Side-chain requirements of a minibinder for L-fuculose phosphate aldolase

The helical site on bacterial L-fuculose phosphate aldolase posed a problem of mixed chemistry. Valine and isoleucine side chains lay among glutamates, lysines and hydroxyl groups, so a binder had to cover nonpolar surface without leaving polar groups stranded. All structures and rankings described here were computed, and no affinity was measured.

Target sequence: MKNKIEKAKQDVMWGVKMMVERGYSLGTAGNISARVEGEDLFVITPSSRPYNTLELNDLCLIDMKGNIVDAKFKPSVEATMHRFIYLDRIEVNDIIHSHSKYGTLVSSIENIKELPIIDVESISYLGGEVPIAPFAPAGSLELATSVKNSIGTSAGVLMENHGTIGVGITMEKALIASDNIERTSEQFLFLLATGLRKKEIPNDYVNKVREISKVNRKISTK

Starting binder sequence: MDKEELISILEFFARHMFRNGDTKEDFEVFLKKVLKTFKVKDADEVYKRLMEIADQVLEELSQ

Folding the sequences together gives this model.
């Protein structure tokens, strides 16, 4: 138990470091969590604390029923959103919520319902198109429900007018998902700005790669 | 799924996995799972070819 909690805390701290390096978190925005392996627990960042000064003892421990088990500071206001993902996606061990600029902008464009597939790489890392969860107030049950209902088997989801979520079987994979959301969002924004149409990957090929990606991401395909 | 197409897709996954820090052992576990999950015909041949491809990809990436 104690070693598993420590591992989860270390994974969150690594994710925090990476978020700062990527510039995905300005000020206190964003939140990162890690499942405690083999337990009905997860570790999450506290609310309203600067990431660049965050320490292991600042992290919050929450059970899968939503009870605070151990916390020096108030947990992230998005803790319920993270919990709902963990409950629905048993293979997900790490979650990064960021306010990265390109993904947030895509989430804010009228009549854009998803982040589309531009290249084969996004199929392998993300599972294909990235859904956009409908708007709900930050920290609300409505937002947690919106994300839960939208993410499907994707490794990511955008939140309308808010930000992005990347998930993975490890924190490294959650970061790869977050990086690919931002990369694809930037590419898509350039397409929109130019008015040019993207070439389409044949649908049959997309579906084959998507199903193989589920095996790689340890999602049940049966 | 056509055998050659599957091998091409799995080579693509090998390149992505190794580029992002996964090991040859990680790829082998993944490959065996794919072969079982999709009940691949000629699984032994596909396995052998892809483990050779994995060696080639790792050599390329080390340069």
């Amino acid at each position: 138990m104690k070693n598993k909690i420590e591992k989860a805390k270390q994974d969150v701290m690594w994710g925090v470091k990476m978020m700062v390096e990527r510039g995905y978190s300005l000020g206190t925005a964003g939140n990162i969590s890690a499942r405690v392996e083999g337990e009905d627990l997860f570790v999450i960042t506290p609310s309203s604390r600067p990431y660049n000064t965050l320490e292991l003892n600042d992290l919050c421990l929450i059970d899968m029923k939503g009870n605070i088990v151990d916390a020096k500071f108030k947990p992230s206001v998005e803790a319920t959103m993270h919990r709902f993902i963990y409950l629905d996606r048993i293979e997900v061990n790490d979650i990064i919520h960021s306010h990265s600029k390109y993904g947030t902008l895509v989430s804010s464009i009228e009549n854009i319902k998803e982040l589309p597939i531009i290249d084969v790489e996004s199929i392998s890392y993300l599972g294909g198109e990235v859904p956009i969860a409908p708007f709900a107030p930050a920290g609300s049950l409505e937002l947690a429900t919106s994300v839960k209902n939208s993410i499907g088997t994707s490794a990511g989801v955008l939140m309308e007018n808010h930000g992005t979520i990347g998930v993975g079987i490890t924190m490294e994979k959650a970061l790869i998902a977050s990086d690919n959301i931002e990369r694809t969002s930037e590419q898509f924004l350039f397409l929109l700005a130019t008015g040019l149409r993207k070439k389409e990957i044949p649908n049959d090929y997309v579906n084959k790669v998507r199903e193989i990606s589920k095996v790689n991401r340890k999602i049940s395909t049966k | 799924m056509d055998k050659e197409e599957l091998i091409s897709i799995l080579e693509f996954f090998a390149r992505h996995m190794f580029r992002n820090g996964d090991t040859k052992e990680d790829f082998e576990v993944f490959l065996k799972k794919v072969l079982k999950t999709f009940k691949v015909k000629d699984a032994d041949e596909v396995y052998k070819r892809l483990m050779e491809i994995a060696d080639q990809v790792l050599e390329e990436l080390s340069q």

The binder had 63 residues, so every residue numbered above 100 belongs to the target. Its first helix ran across the site, while its second lay against the target's Glu211, Ile212, Val215 and Asn216. Each mutant was compared with the template, meaning the best design up to that point, initially the starting binder.

The E5D/I9V mutant shortened two side chains in the first helix. Glu5 had formed a salt bridge with the target's Lys208, and Ile9 had rested against Tyr205, Val209 and Ile212. It ranked far worse, with no reliable binding pose predicted. Both substitutions preserved chemical character, suggesting that reach mattered at one or both positions.

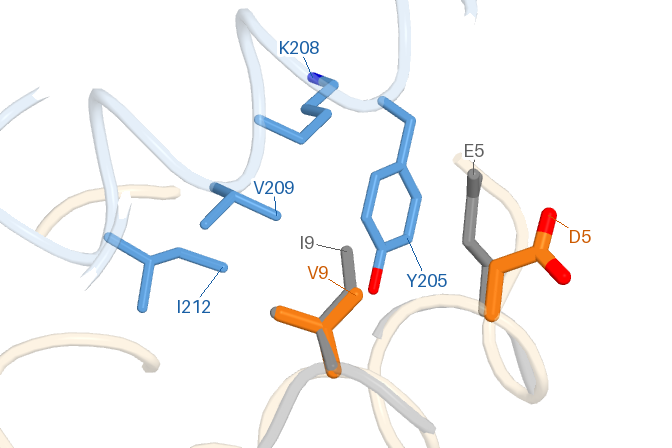
E5D and I9V near the target's Tyr205, Lys208, Val209 and Ile212, with old side chains in gray, new ones in orange and target residues in blue. The close-ups each come from a single predicted structure, whose polar contacts are dashed; only those that persist from model to model count as bonds in the text.

In L10K/D22Q, the replaced leucine had only grazed the target's Ile212, while Asp22, in the binder's loop, had paired with Lys173. This mutant ranked far worse and could not be placed confidently on the target. Glutamine would forfeit the salt bridge, and lysine might disturb the binder's own packing.

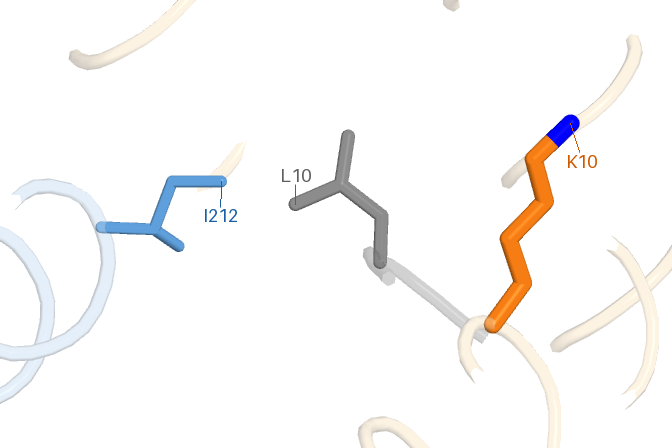
L10K beside the target's Ile212, with the mutant laid onto the template's pose.

H16N/F38R altered both helices. His16 had touched the target's Glu121 and hydrogen-bonded to Tyr125, and Phe38 had covered Glu211, Ile212 and Val215. The ranking was far worse, and the pose was uncertain. Placing a charged arginine over largely nonpolar surface was a plausible cause, although it was not tested alone.

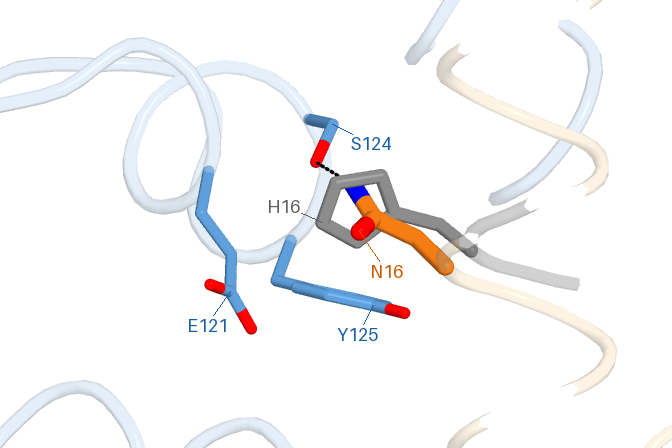
H16N with the target's Glu121, Ser124 and Tyr125.

R19K/F30V replaced Arg19, the salt-bridge partner of the target's Glu121, and Phe30, which lay against Ile212, Val215 and Asn216. It too ranked far worse, without a dependable pose. Lysine retained the charge, but valine could hardly fill the space left by an aromatic ring.

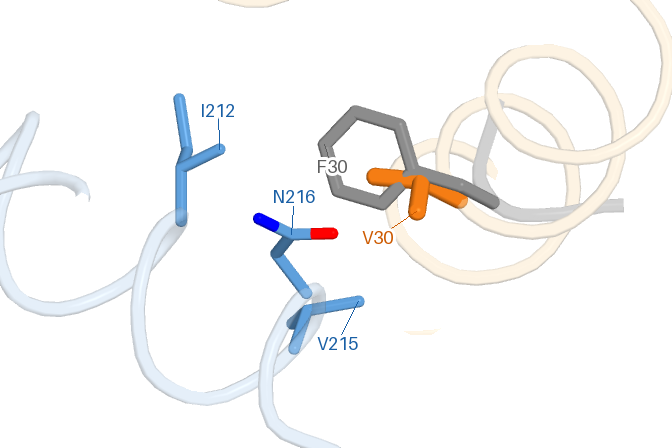
F30V with the target's Ile212, Val215 and Asn216.

D22Q/F30Y combined removal of the charge facing the target's Lys173 with a hydroxyl on the ring facing Ile212, Val215 and Asn216. The result ranked far worse, and no convincing complex emerged. Either the lost ion pair or the cost of burying a hydroxyl could have been responsible.

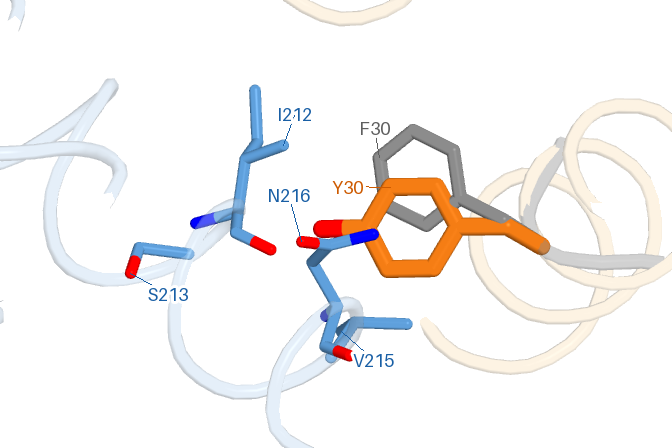
F30Y near the target's Ile212, Ser213, Val215 and Asn216, with the mutant laid onto the template's pose.

F30I/K33V changed the same phenylalanine together with Lys33, which had also touched the target's Val215. This pair ranked far worse and left the binder's position unresolved. Both new residues branch at the beta carbon, which tends to disfavor a helix, and neither offers a ring's broad face.

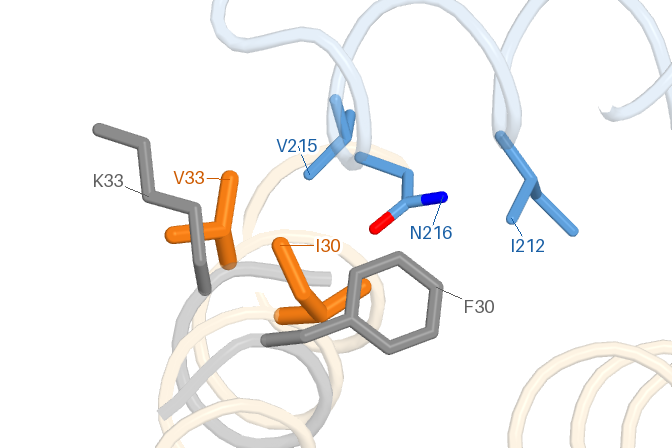
F30I and K33V with the target's Ile212, Val215 and Asn216.

R19K/F30S again exchanged the arginine opposite the target's Glu121, now with serine in place of the ring beside Ile212 and Val215. The mutant ranked far worse, with no trustworthy pose. A small polar side chain probably left that hydrophobic patch uncovered, though lysine may have contributed.

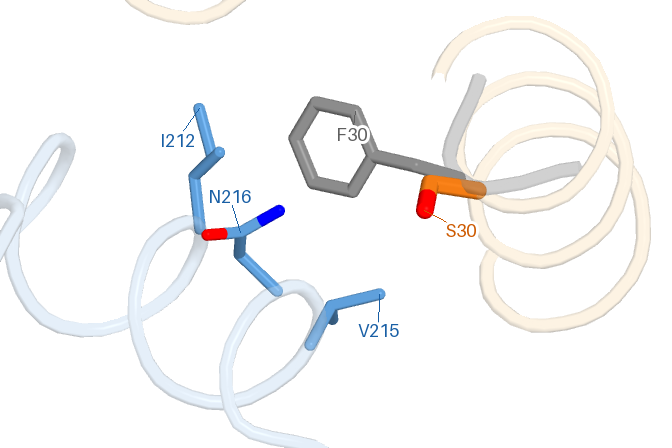
F30S near the target's Ile212, Val215 and Asn216, with the mutant laid onto the template's pose.

R19P/N20D acted on the end of the first helix, where Arg19 had paired with the target's Glu121 and Asn20 had hydrogen-bonded to Tyr125 and touched Ile176. It ranked better and became the template. Pro19 made no lasting target contact, while Asp20 kept the asparagine's interactions. The binder's Met17 reached Asn216, but His16 lost a hydrogen bond to Tyr125 and Phe38 lost touch with Val215. These contacts did not explain the gain, although the new negative charge may have suited nearby Lys173.

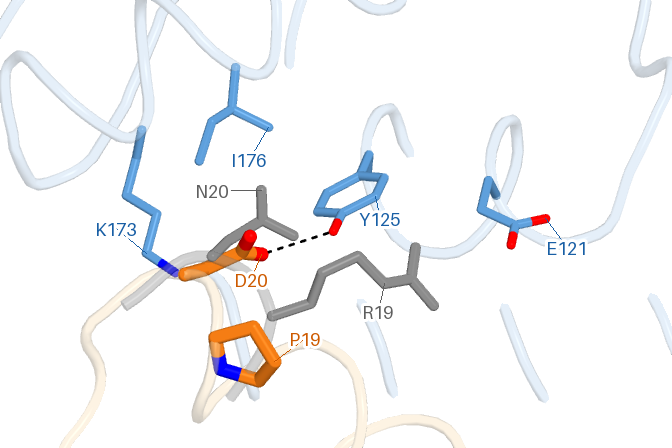
R19P and N20D with the target's Glu121, Tyr125, Lys173 and Ile176.

F13H/F38K removed two aromatic hydrocarbon rings. Phe13 had sat among the target's Ser124, Val209, Ile212, Ser213 and Asn216, and Phe38 against Glu211 and Ile212. The mutant ranked far worse, and its placement was unreliable. Polar replacements presumably made poor partners for Ile212, which both rings had covered.

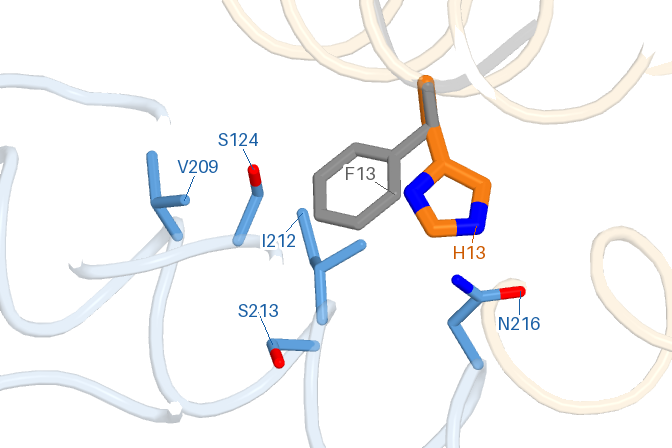
F13H among the target's Ser124, Val209, Ile212, Ser213 and Asn216, with the mutant laid onto the template's pose.

F12L/H16N made two neighbors on the first helix smaller. In this template, Phe12 had contacted the target's Val120 and Glu121, while His16 had hydrogen-bonded to Glu121 and leaned on Tyr125. The pair ranked better and was carried forward. Leu12 made only light contact, Asn16 hydrogen-bonded to Ser124 while staying against Tyr125, and Phe38 regained Val215. Smaller residues may have let the helix settle more comfortably. The result also pointed toward F38R as the liability in H16N/F38R, although the templates differed.

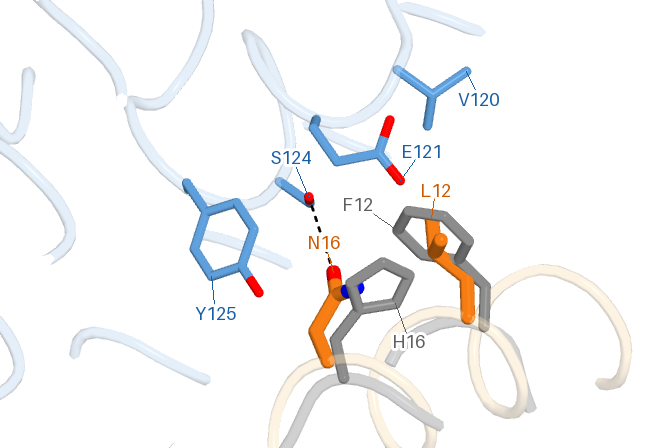
F12L and H16N with the target's Val120, Glu121, Ser124 and Tyr125.

K32L/F38L paired a substitution at Lys32, which had no persistent target contact, with one at the ring covering the target's Glu211, Ile212 and Val215. It ranked worse. Leu32 also stayed clear of the target, and Leu38 retained only Ile212, which the binder's Val34 now touched as well. Hydrophobicity alone was apparently insufficient without the ring's breadth.

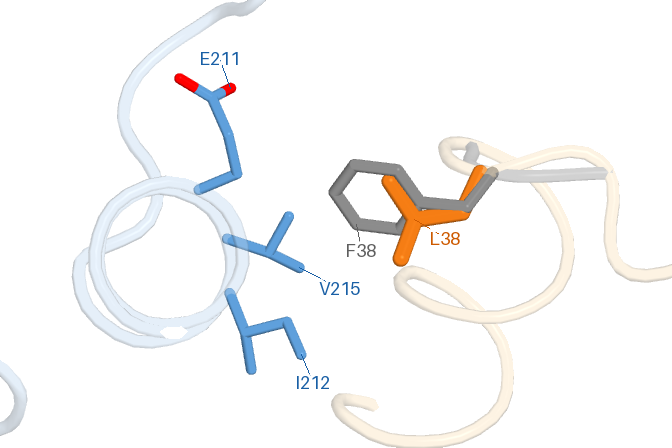
F38L with the target's Glu211, Ile212 and Val215.

L12F/D20H restored phenylalanine where leucine had brushed the target's Val120, Glu121 and Ser124, and replaced the aspartate that had hydrogen-bonded to Tyr125. A worse ranking followed. Phe12 made fuller contact, but His20 left Tyr125 and lay against Glu172 and Ile176. Elsewhere, Asn16 gained a hydrogen bond to Tyr125, and Glu5 shifted its packing from Lys208 to Tyr205. Losing the aspartate's charge and hydrogen bond may have outweighed the added packing.

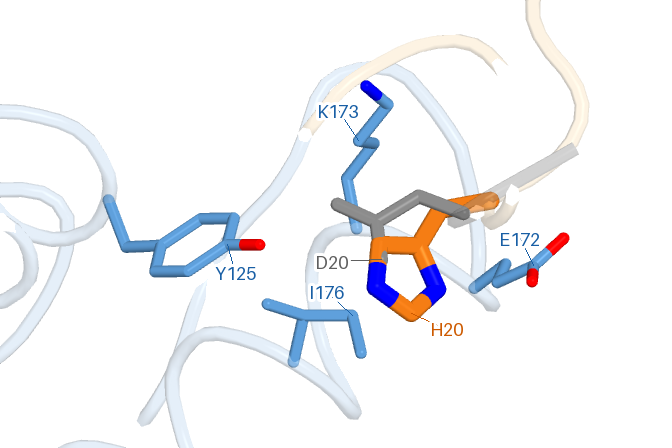
D20H with the target's Tyr125, Glu172, Lys173 and Ile176.

P19R/K33Q returned arginine to a position where proline had no steady target partner, and exchanged the lysine touching the target's Val215. This mutant ranked better and took over as the template. Arg19 formed a salt bridge with Glu121 and a hydrogen bond to Tyr125, while Gln33 kept the Val215 contact. Leu12 also settled against Val120, and Asn16 gained a hydrogen bond to Glu121. The richer polar network was a likely reason, though the share due to glutamine was unknown.

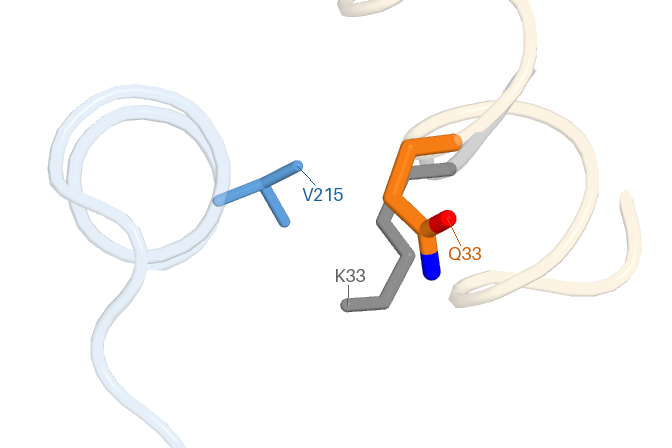
K33Q beside the target's Val215.

F13L/R19W replaced the ring nestled between the target's Ser124, Val209, Ile212, Ser213 and Asn216, along with the arginine bonded to Glu121 and Tyr125. It ranked far worse. Leu13 kept only Ile212, Trp19 found no stable partner, and the binder's Phe30 lost Ile212. Since proline had been tolerated at position 19, the underfilled space at position 13 seemed the likelier cause.

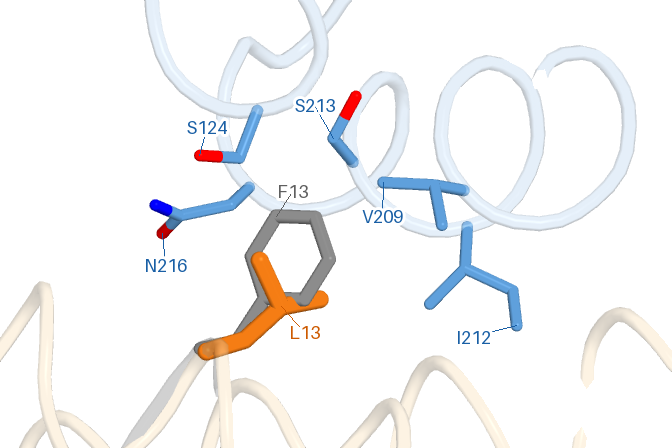
F13L among the target's Ser124, Val209, Ile212, Ser213 and Asn216.

L12Y/N16Y introduced two tyrosines. Leu12 had lain against the target's Val120 and Ser124, and Asn16 had hydrogen-bonded to Glu121, Ser124 and Tyr125. The ranking was far worse. Tyr12 made new hydrogen bonds, including to Ser124 and the backbone of Val120, but Tyr16 merely rested on Glu121 and Tyr125. The loss of the asparagine's bonds, or crowding by adjacent rings, may have overridden those gains.

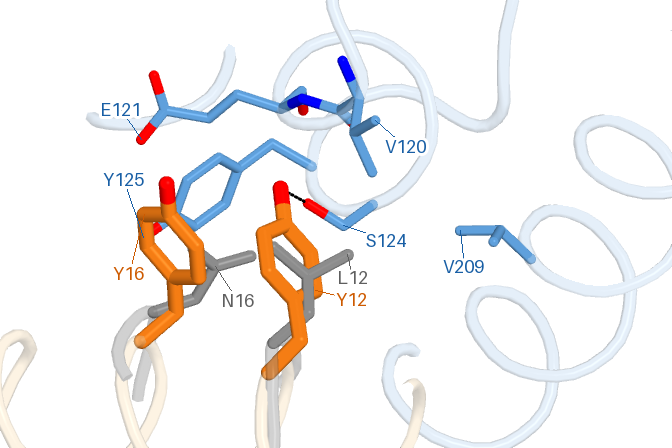
L12Y and N16Y with the target's Val120, Glu121, Ser124, Tyr125 and Val209.

R19K/F30L changed the arginine linking the target's Glu121 and Tyr125, and the ring over Ile212, Val215 and Asn216. This combination ranked worse. Lys19 held neither partner and Leu30 no longer reached Ile212. Leu12 also lost Val120, Asn16 its bond to Glu121, and Val34 its contact with Val215. Even these conservative substitutions appeared to loosen both helices from the target.

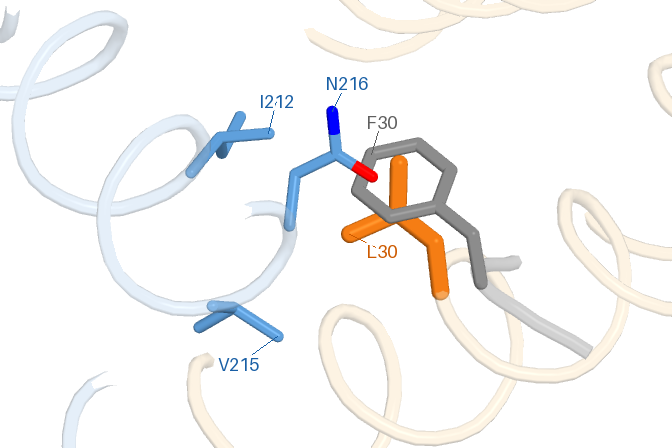
F30L with the target's Ile212, Val215 and Asn216.

E5K/D20E reversed the charge paired with the target's Lys208 and lengthened the aspartate that contacted Tyr125 and Ile176. It ranked far worse than the template. Lys5 put a positive charge close to Lys208, while Glu20 kept its packing but lost the hydrogen bond to Tyr125. Repulsion and a misplaced carboxylate were both plausible causes.

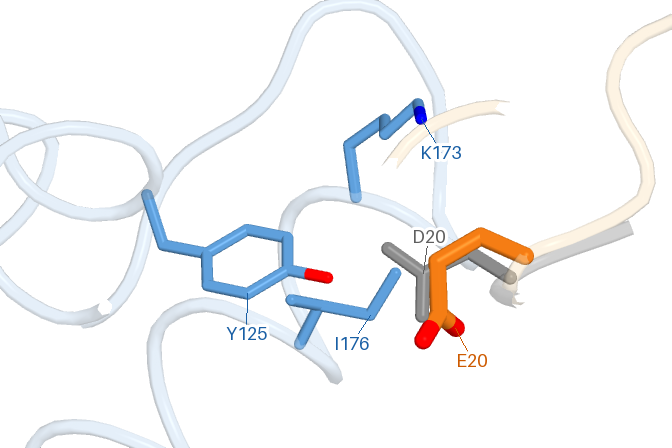
D20E with the target's Tyr125, Lys173 and Ile176.

F13V/Q33E replaced the ring that spanned from the target's Ser124 to Asn216 and the glutamine beside Val215. This mutant ranked far worse. Val13 only skimmed Ile212, Ser213 and Asn216, whereas Glu33 kept Val215 and added Ile219. Met17 reached Asn216 and Asp26 reached Thr221, but Asn16 lost its bond to Glu121, Phe30 lost Ile212 and Phe38 lost Val215. Peripheral gains apparently could not offset a hollowed-out center.

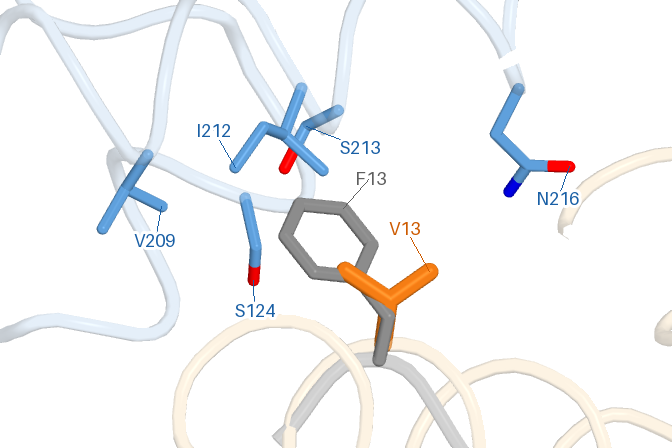
F13V among the target's Ser124, Val209, Ile212, Ser213 and Asn216.

The best design overall was therefore the template produced by P19R/K33Q. It carried F12L/H16N/N20D/K33Q relative to the starting binder, ranked far better than that binder, and had a confidently predicted interface.

Final binder sequence: MDKEELISILELFARNMFRDGDTKEDFEVFLKQVLKTFKVKDADEVYKRLMEIADQVLEELSQ

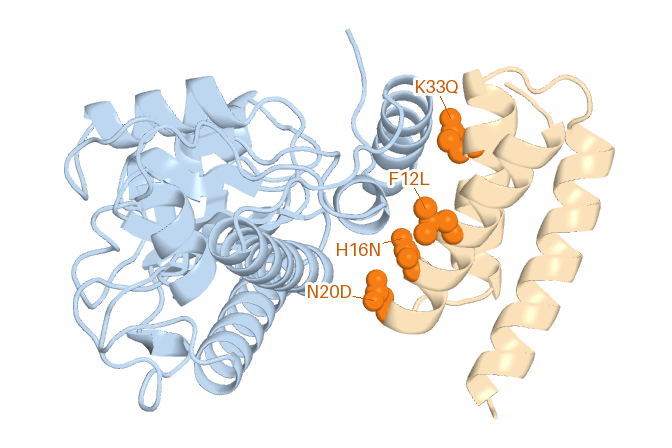
The final complex, with the target in pale blue, the binder in pale orange and side chains that differ from the start as orange spheres.

Because substitutions always came in pairs, the preferences at single positions remained inferences. The predictions favored a hydrophobic core around the target's Val209, Ile212 and Val215, supplied by the binder's Ile9, Phe13, Phe30 and Phe38. Every mutant that replaced one of these ranked lower, even when the newcomer was another hydrophobic residue. Around the target's Val120, Glu121, Ser124 and Tyr125, they favored compact side chains: leucine at binder position 12, asparagine at 16 and aspartate at 20, with arginine at 19 as a useful but dispensable link between Glu121 and Tyr125.

At the edges, the preferred design kept Glu5 and Asp22 opposite the target's Lys208 and Lys173, with a neutral glutamine at position 33 beside Val215. The changes to avoid, on these predictions, were smaller or more polar residues in the core, paired bulky rings at positions 12 and 16, longer side chains at position 20, and loss or reversal of the negative charges facing the target's lysines.